Biochemist: The target is a KTSC domain-containing protein, and the binder is a nanobody, with each chain numbered sequentially.

Target sequence: MKLINAEENLTAEVTLNGQLLTVRTLLADGGELTGWNYDYAAEGFDPEYAAEAYAYEITRYERAGYAKV

Starting nanobody: QVQLVESGGALVQPGGSLRLSCAASGFTSSEITVRWYRQAPGKEREWVAAIIVDVGVTTYEDSVKGRFTISRDDARNTVYLQMNSLKPEDTAVYYCAAYPFPPPPSPNLKPPKPHWGQGTQVTVSS

Computed backbone of the complex, before any changes:
Amino acid sequence: MKLINAEENLTAEVTLNGQLLTVRTLLADGGELTGWNYDYAAEGFDPEYAAEAYAYEITRYERAGYAKV
Amino acid sequence: QVQLVESGGALVQPGGSLRLSCAASGFTSSEITVRWYRQAPGKEREWVAAIIVDVGVTTYEDSVKGRFTISRDDARNTVYLQMNSLKPEDTAVYYCAAYPFPPPPSPNLKPPKPHWGQGTQVTVSS
């Protein structure tokens, strides 16, 4: 999922690959401002928890002024 | 003393609708997730839907998406599962479960231990 904050000129990339959640905030030039990942499967969580975390992160960015592209 | 009480299970015809309730008490924090599961006879319990109660973020299993809607009341004491366009394969005992859901992952984050309700029977029969 790619989201854009036009006012701040920032892009968010939130991806879930299996149970690996990756969250990145990118500058206009594509440089990474912040980023992290977490593999819920490696920590013994069920797959529903990873899906819940993915949906939560997308919502958190939307509430911060990002819009899906 | 955390308690979950499901209600609203009934016998309905195919194509009908039903709303289940999960009344929750004894939680010290609104940072919880409530999930609905179901278990049909002879089958394993399967996840249906979830809501992160504090923020209202929802997720659904693919086979119920567009037919089922999970929601919460304003006081965040009750979670609902609205089930529309019911099919015979939706027949099951429906359970709610609740567990802590801290937003950001951390190095010490461990799988939470859920609290379970007793279940409510939904039967969809032609």

Where is the site?

Structural biologist: It is a mostly helical surface rich in aromatic and acidic residues, including target Tyr49, Glu52 and Tyr56, with Phe45 and Asp46 in a loop and Trp36 and Tyr38 on a strand. All structures and binding outcomes here are computed predictions, not measurements.

Biochemist: The first trial gives the binder Thr58Ser, Ser106Tyr and Leu109Val. In CDR3, Leu109 rests against target Tyr38 and Phe45, while the other two only graze the surface. What happens?

Structural biologist: The variant is predicted to bind more weakly, so the starting design remains the incumbent, our best so far. Ser58 and Tyr106 make no lasting contact, and Val109 just brushes target Phe45, perhaps because valine has less reach.

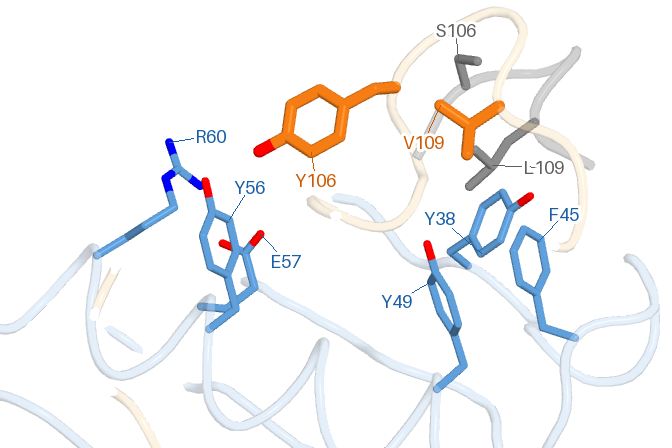
Leu109Val and Ser106Tyr with target Tyr38 and Phe45, showing old side chains in gray, new ones in orange and target residues in blue. These views use one predicted model apiece and draw its polar contacts as dashes; only those that persist from model to model count as bonds in the text.

Biochemist: What about Val34Met with Val57Ala? Val34 in CDR1 has no steady partner, but Val57 in CDR2 lies against target Ala55, Tyr56 and Thr59.

Structural biologist: That pair comes out behind in the prediction. The binder cannot be placed reliably, so contacts offer no explanation, and either replacement could be responsible.

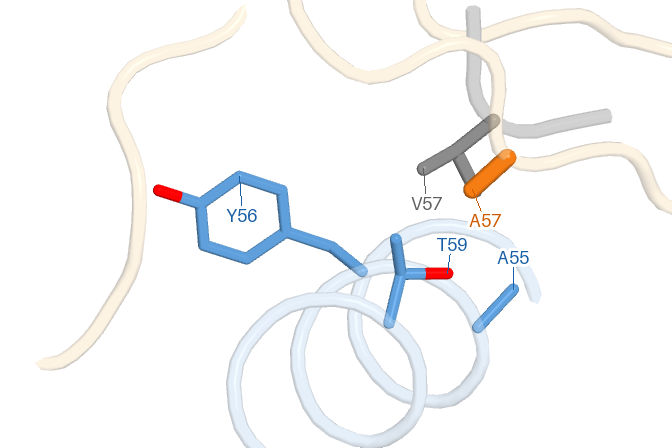
Val57Ala beside target Ala55, Tyr56 and Thr59.

Biochemist: Next come Val55Ile and Asn108Gly. Val55 in CDR2 touches target Tyr56 and makes a backbone hydrogen bond to target Arg63, while Asn108 in CDR3 is unengaged.

Structural biologist: Predicted binding is about the same, and neither is kept. Ile55 packs against target Tyr56 and Arg63 without that hydrogen bond, possibly an even exchange, and Gly108 skims target Glu43.

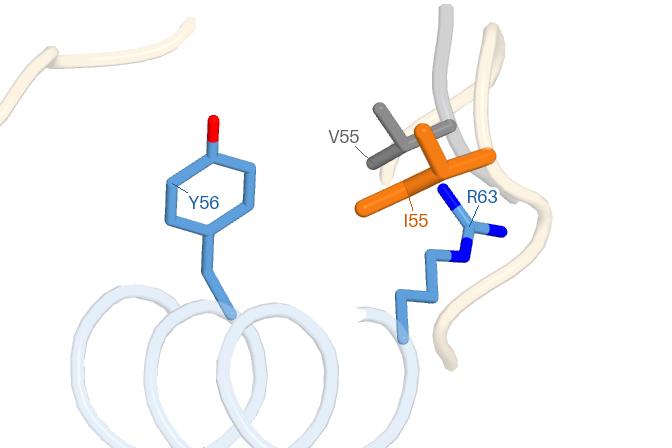
Val55Ile with target Tyr56 and Arg63.

Biochemist: And Pro103Phe with Pro105Ala in CDR3? Pro103 has no stable contact, whereas Pro105 sits on target Trp36 and Tyr38.

Structural biologist: The calculation disfavors them and yields no trustworthy pose. Proline restricts a loop's shape and presents a ring that suits aromatic faces, so lost stiffness or lost packing may be the cost.

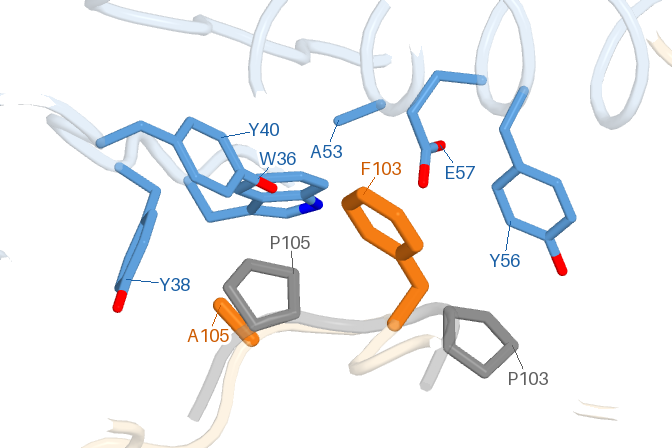
Pro105Ala and Pro103Phe with target Trp36, Tyr38 and Tyr56.

Biochemist: How do Arg35Lys and Tyr99Trp fare? Arg35 in CDR1 forms salt bridges with target Asp46 and Glu52. Tyr99 in CDR3 leans on target Tyr49 and hydrogen-bonds to that same glutamate.

Structural biologist: The variant is predicted to bind far worse, and its placement is uncertain. Lysine may not span two acids as arginine's broad guanidinium group can, and tryptophan lacks tyrosine's hydroxyl, but the effects cannot be separated.

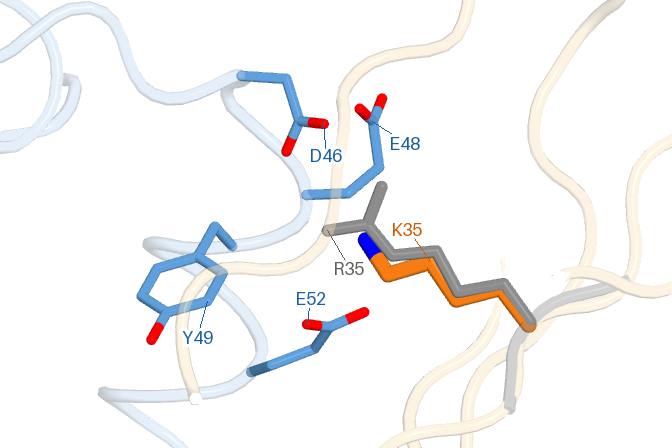
Arg35Lys, laid onto the earlier design's pose, with target Asp46 and Glu52.

Biochemist: Now Val55Ile comes with Pro104Arg. Val55 meets target Tyr56 and Arg63, and Pro104 in CDR3 has no regular partner.

Structural biologist: This design is predicted to bind more tightly and becomes the incumbent. Ile55 keeps valine's contacts, and Arg104 makes no steady one. Elsewhere, binder Leu109 gains a backbone hydrogen bond to target Tyr38, and binder Pro111 reaches target Glu43. Removing the proline may let CDR3 settle differently, and a positive charge may suit this acidic target.

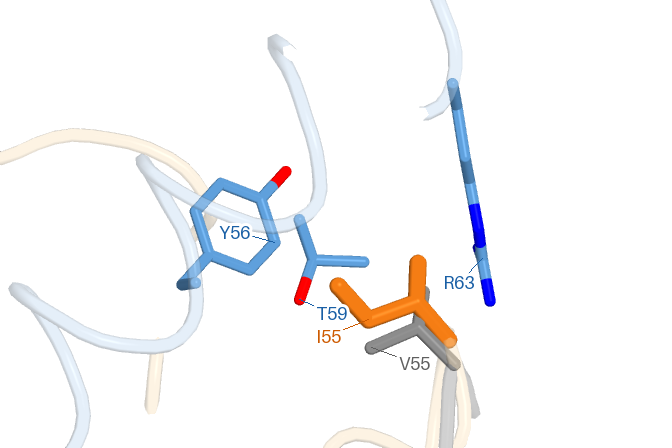
Val55Ile with target Tyr56, Thr59 and Arg63.

Biochemist: On that background, what do Glu31Arg and Val57Ala do? Glu31 in CDR1 is unengaged, and Val57 touches target Ala55 and Thr59.

Structural biologist: They come out ahead in the prediction, and both carry forward. Ala57 retains both contacts, so alanine is acceptable here despite the earlier trial. Arg31 finds no steady partner, but reversing the charge could improve long-range attraction.

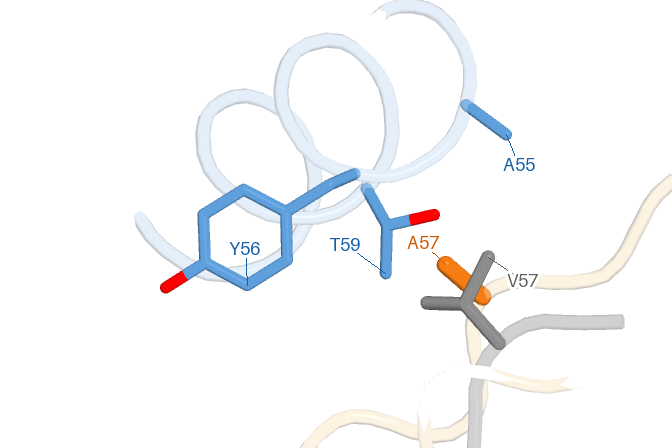
Val57Ala against target Ala55, Tyr56 and Thr59.

Biochemist: What of Phe101Asp and Pro103Met? In CDR3, Phe101 covers target Tyr49, Ala53 and Tyr56, and Pro103 now touches that last tyrosine too.

Structural biologist: Predicted binding is much weaker, with no dependable pose. A likely reason is that aspartate puts a charge on a largely nonpolar patch of an acidic protein, though losing the proline may contribute.

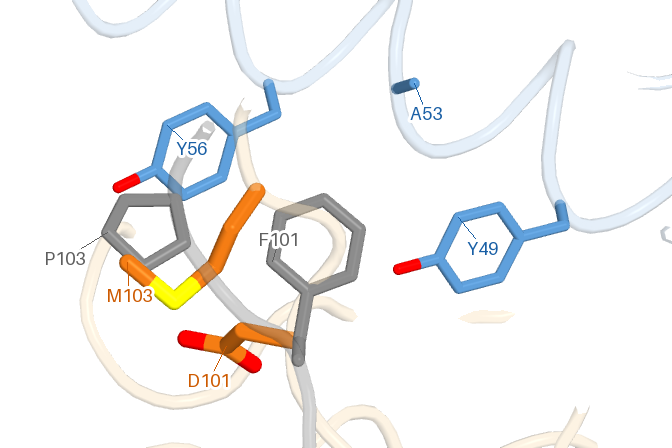
Phe101Asp and Pro103Met with target Tyr49, Ala53 and Tyr56.

Biochemist: Then Ala57Ser, Pro105Ala and Pro111Asn? Ala57 contacts target Ala55 and Thr59, Pro105 target Trp36 and Tyr38, and Pro111, also in CDR3, target Gly44 and Phe45.

Structural biologist: The calculation strongly disfavors the combination and leaves the binding geometry unresolved. Making several packing residues smaller or more polar at once plausibly removes too much nonpolar contact.

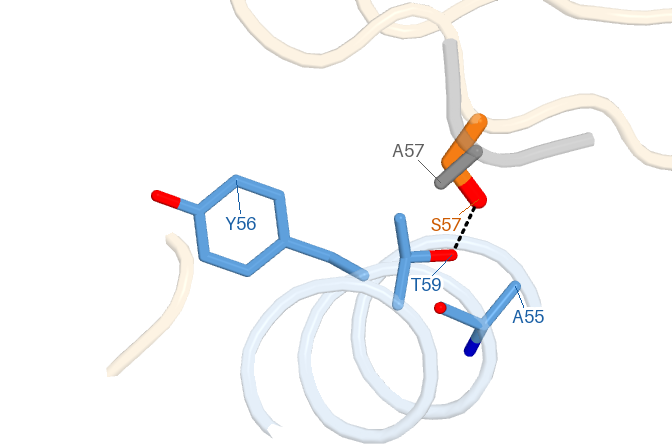
Ala57Ser near target Ala55, Tyr56 and Thr59.

Biochemist: Another trial combines Ala50Asn, Arg104Ile and Pro111Phe. Ala50 in CDR2 abuts target Glu52, Arg104 now rests on target Trp36, and Pro111 lies on target Gly44 and Phe45.

Structural biologist: It falls far behind in the prediction. Without a credible pose, crowding at binder position 50 is only a guess, and either CDR3 replacement could also matter.

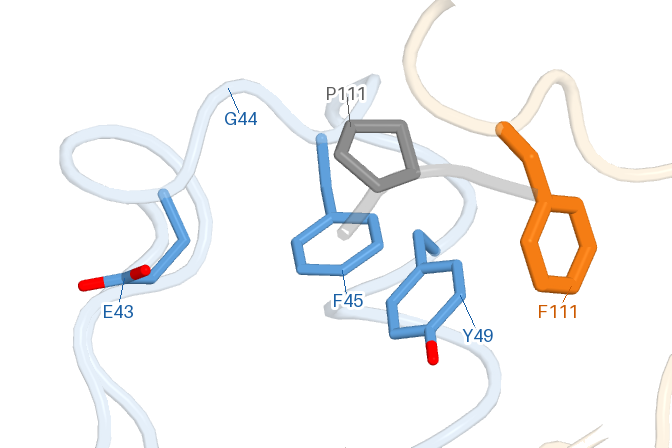
Pro111Phe with target Glu43, Gly44, Phe45 and Tyr49.

Biochemist: How about Pro102Leu, Lys110Ile and Pro111Arg, all in CDR3? Pro102 grazes target Tyr49, Lys110 grazes target Phe45, and Pro111 has those same loop contacts.

Structural biologist: The prediction is essentially level, so the incumbent stays. Leu102 makes a backbone hydrogen bond to target Tyr49, and Ile110 disengages. Arg111 hydrogen-bonds to the backbone of target Gly44 and packs against Phe45 beside it. New bonds to target Tyr38 and Tyr40 may offset lost contacts, including those of binder Tyr99.

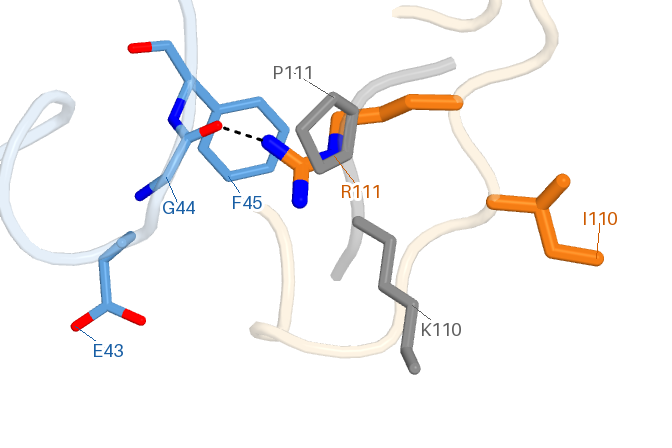
Pro111Arg and Lys110Ile by target Gly44 and Phe45, with the old binder laid onto the new pose.

Biochemist: What follows from Arg35Leu and Pro105Ile? Arg35 pairs with target Asp46 and Glu52, and Pro105 with target Trp36 and Tyr38.

Structural biologist: The variant is predicted to bind far more weakly, and no convincing arrangement emerges. Leucine cannot form salt bridges, which fits a need for arginine, although the proline is replaced as well.

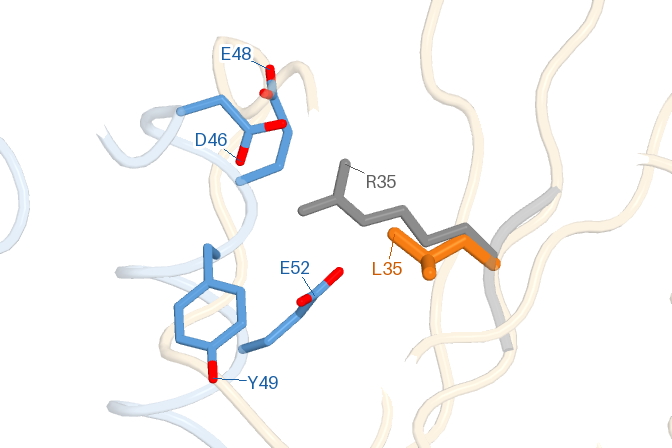
Arg35Leu, laid onto the earlier design's pose, near target Asp46 and Glu52.

Biochemist: And Thr59Asp with Pro111Met? The binder's Thr59, in CDR2, touches target Glu52, while Pro111 touches target Gly44 and Phe45.

Structural biologist: These are heavily disfavored by the calculation, which cannot position the binder with confidence. I suspect repulsion between the aspartate and target Glu52, since Pro111 proves replaceable in at least one setting.

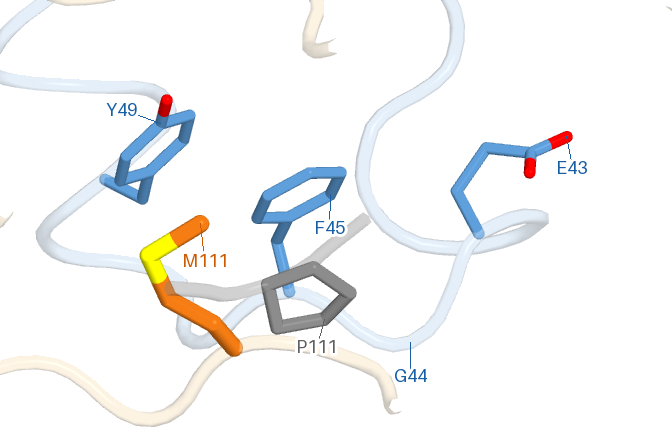
Pro111Met beside target Gly44 and Phe45.

Biochemist: Next are Thr33Asn in CDR1 and Ile52Met in CDR2. Both old residues lie against target Glu52, and Ile52 also meets target Tyr56.

Structural biologist: The pair is predicted to bind worse. Asn33 hydrogen-bonds to target Glu52, Met52 keeps isoleucine's partners, and binder Asp54 gains a hydrogen bond to target Tyr56. These contacts do not explain the decline.

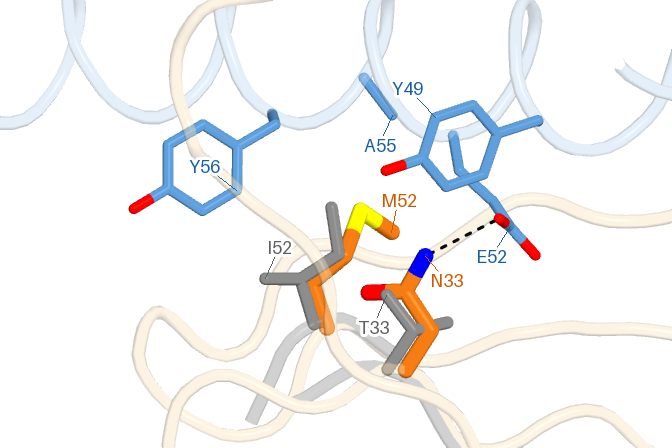
Ile52Met and Thr33Asn with target Glu52 and Tyr56.

Biochemist: What about Pro102Ile and Ser106Pro? The old CDR3 residues only brush target Tyr49 and Tyr38, respectively.

Structural biologist: The calculation favors this design, making it the incumbent. Ile102 forms a backbone hydrogen bond to target Tyr49, as leucine does there, perhaps using the amide hydrogen that proline lacks. Pro106 still only skims target Tyr38 but may stiffen the loop. Binder Arg31 now packs against and hydrogen-bonds to target Tyr56, although CDR3 gives up some packing on target Trp36 and Phe45.

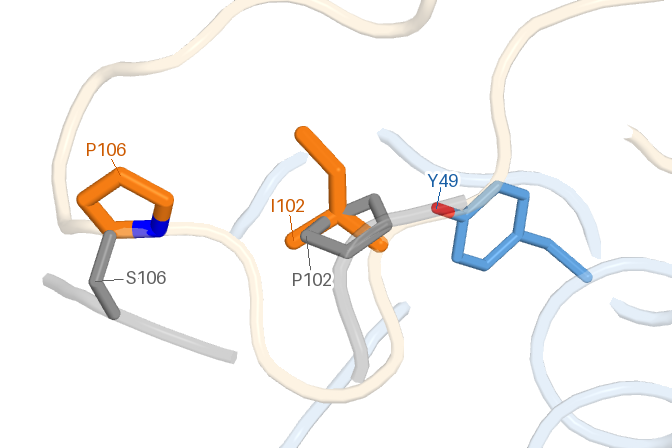
Pro102Ile and Ser106Pro with target Tyr49.

Biochemist: Then come Ala50Arg and Pro100Asp. Ala50 sits against target Glu52, and Pro100 in CDR3 lightly touches target Tyr49.

Structural biologist: They come out far behind in the prediction. Arg50 gains a salt bridge to target Glu52 and packs against target Ala51, but binder Thr59 loses its contacts with both, suggesting that the arginine displaces it. Asp100 still just grazes target Tyr49, and its charge may be unwelcome.

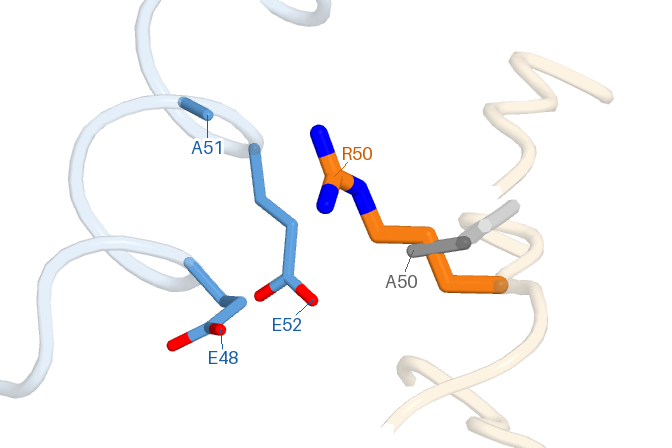
Ala50Arg with target Glu48, Ala51 and Glu52.

Biochemist: And Thr33Arg with Ala50His, where both old residues contact target Glu52?

Structural biologist: Much weaker binding is predicted, with no reliable pose to inspect. Two larger side chains may overcrowd the glutamate, consistent with the other trials that enlarge binder Ala50.

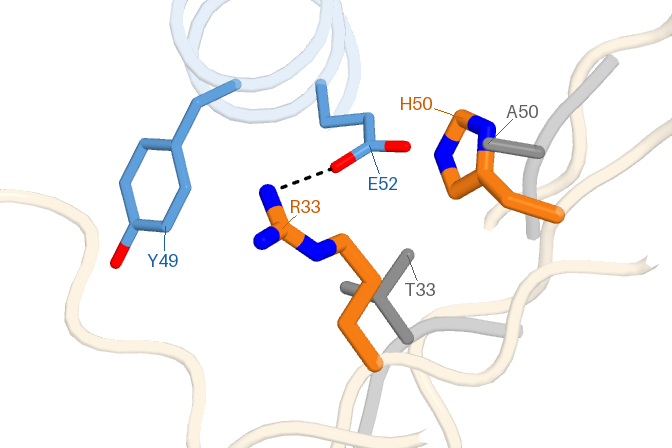
Thr33Arg and Ala50His near target Tyr49 and Glu52.

Biochemist: How do Thr33Val, Ile52Val and Pro114Leu fare? Thr33 and Ile52 touch target Glu52, Ile52 also touches target Tyr56, and Pro114 in CDR3 has no steady contact.

Structural biologist: This variant is predicted to bind better and takes over as incumbent. Val33 stays against target Glu52, Val52 keeps only target Tyr56, and Leu114 is unengaged. Binder Pro105 loses a backbone hydrogen bond to target Tyr38. No new contact explains the gain, though compact side chains may fit better around the glutamate.

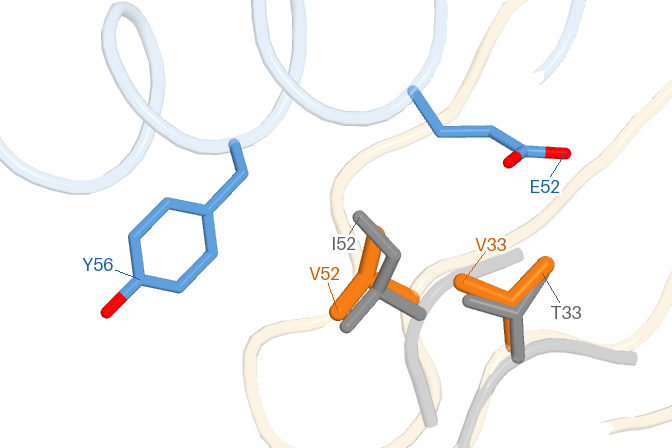
Ile52Val and Thr33Val with target Glu52 and Tyr56.

Biochemist: What about Arg104Pro and Leu109Val? Arg104 rests on target Trp36, and Leu109 now only skims target Phe45.

Structural biologist: The calculation disfavors them, so neither is kept. Val109 keeps the light contact, and Pro104 packs widely, against target Leu21, Trp36, Ala53, Tyr56 and Glu57. However, binder Arg31 leaves target Tyr56, and binder Pro103 loses a backbone hydrogen bond to target Tyr40. Those losses, or the missing charge, may outweigh the added packing.

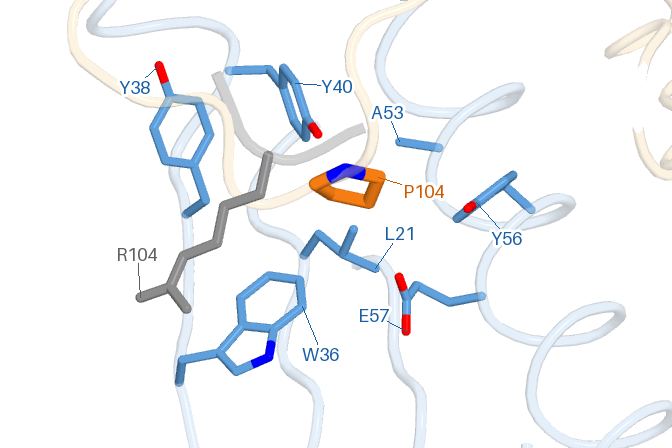
Arg104Pro with target Leu21, Trp36, Ala53, Tyr56 and Glu57.

Biochemist: Which design is best overall?

Structural biologist: It carries Glu31Arg, Thr33Val, Ile52Val, Val55Ile, Val57Ala, Pro102Ile, Pro104Arg, Ser106Pro and Pro114Leu. It is predicted to bind far more tightly than the start, with a confidently modelled interface.

Final nanobody: QVQLVESGGALVQPGGSLRLSCAASGFTSSRIVVRWYRQAPGKEREWVAAIVVDIGATTYEDSVKGRFTISRDDARNTVYLQMNSLKPEDTAVYYCAAYPFIPRPPPNLKPPKLHWGQGTQVTVSS

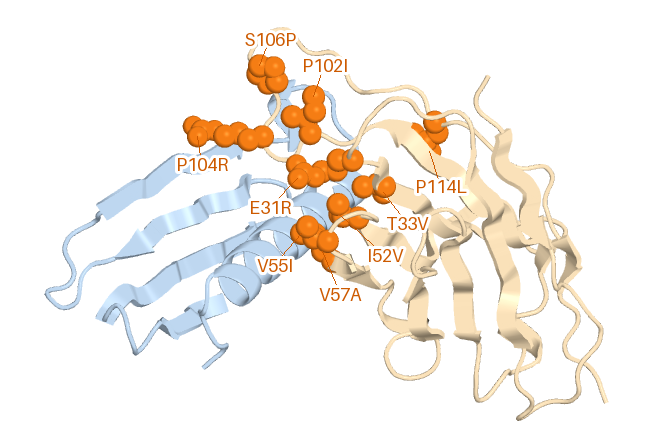
The final complex, with the target pale blue, the binder pale orange and side chains that differ from the start as orange spheres.

Biochemist: So what does this target want from a binder?

Structural biologist: The predictions favor binder Arg35 bridging target Asp46 and Glu52, with binder Tyr99 hydrogen-bonding to that glutamate. Around it they favor compact, uncharged binder residues: Val33, Ala50, Val52 and Thr59. The target's helix takes aromatic packing from binder Phe101 and aliphatic packing from Ile55 and Ala57, while binder prolines 105, 111 and 112 cover the region of target Tyr38, Phe45 and Tyr49. Favored designs also have a backbone free to hydrogen-bond at binder position 102, and arginines at 31 and 104 against target Tyr56 and Trp36.

Because the replacements come in groups, each individual preference is an inference. With that caution, the predictions argue against replacing binder Arg35 or Pro105, enlarging Ala50, or placing aspartate at binder positions 59, 100 or 101. They also argue against adding a salt bridge or extra packing at the expense of contacts already in place.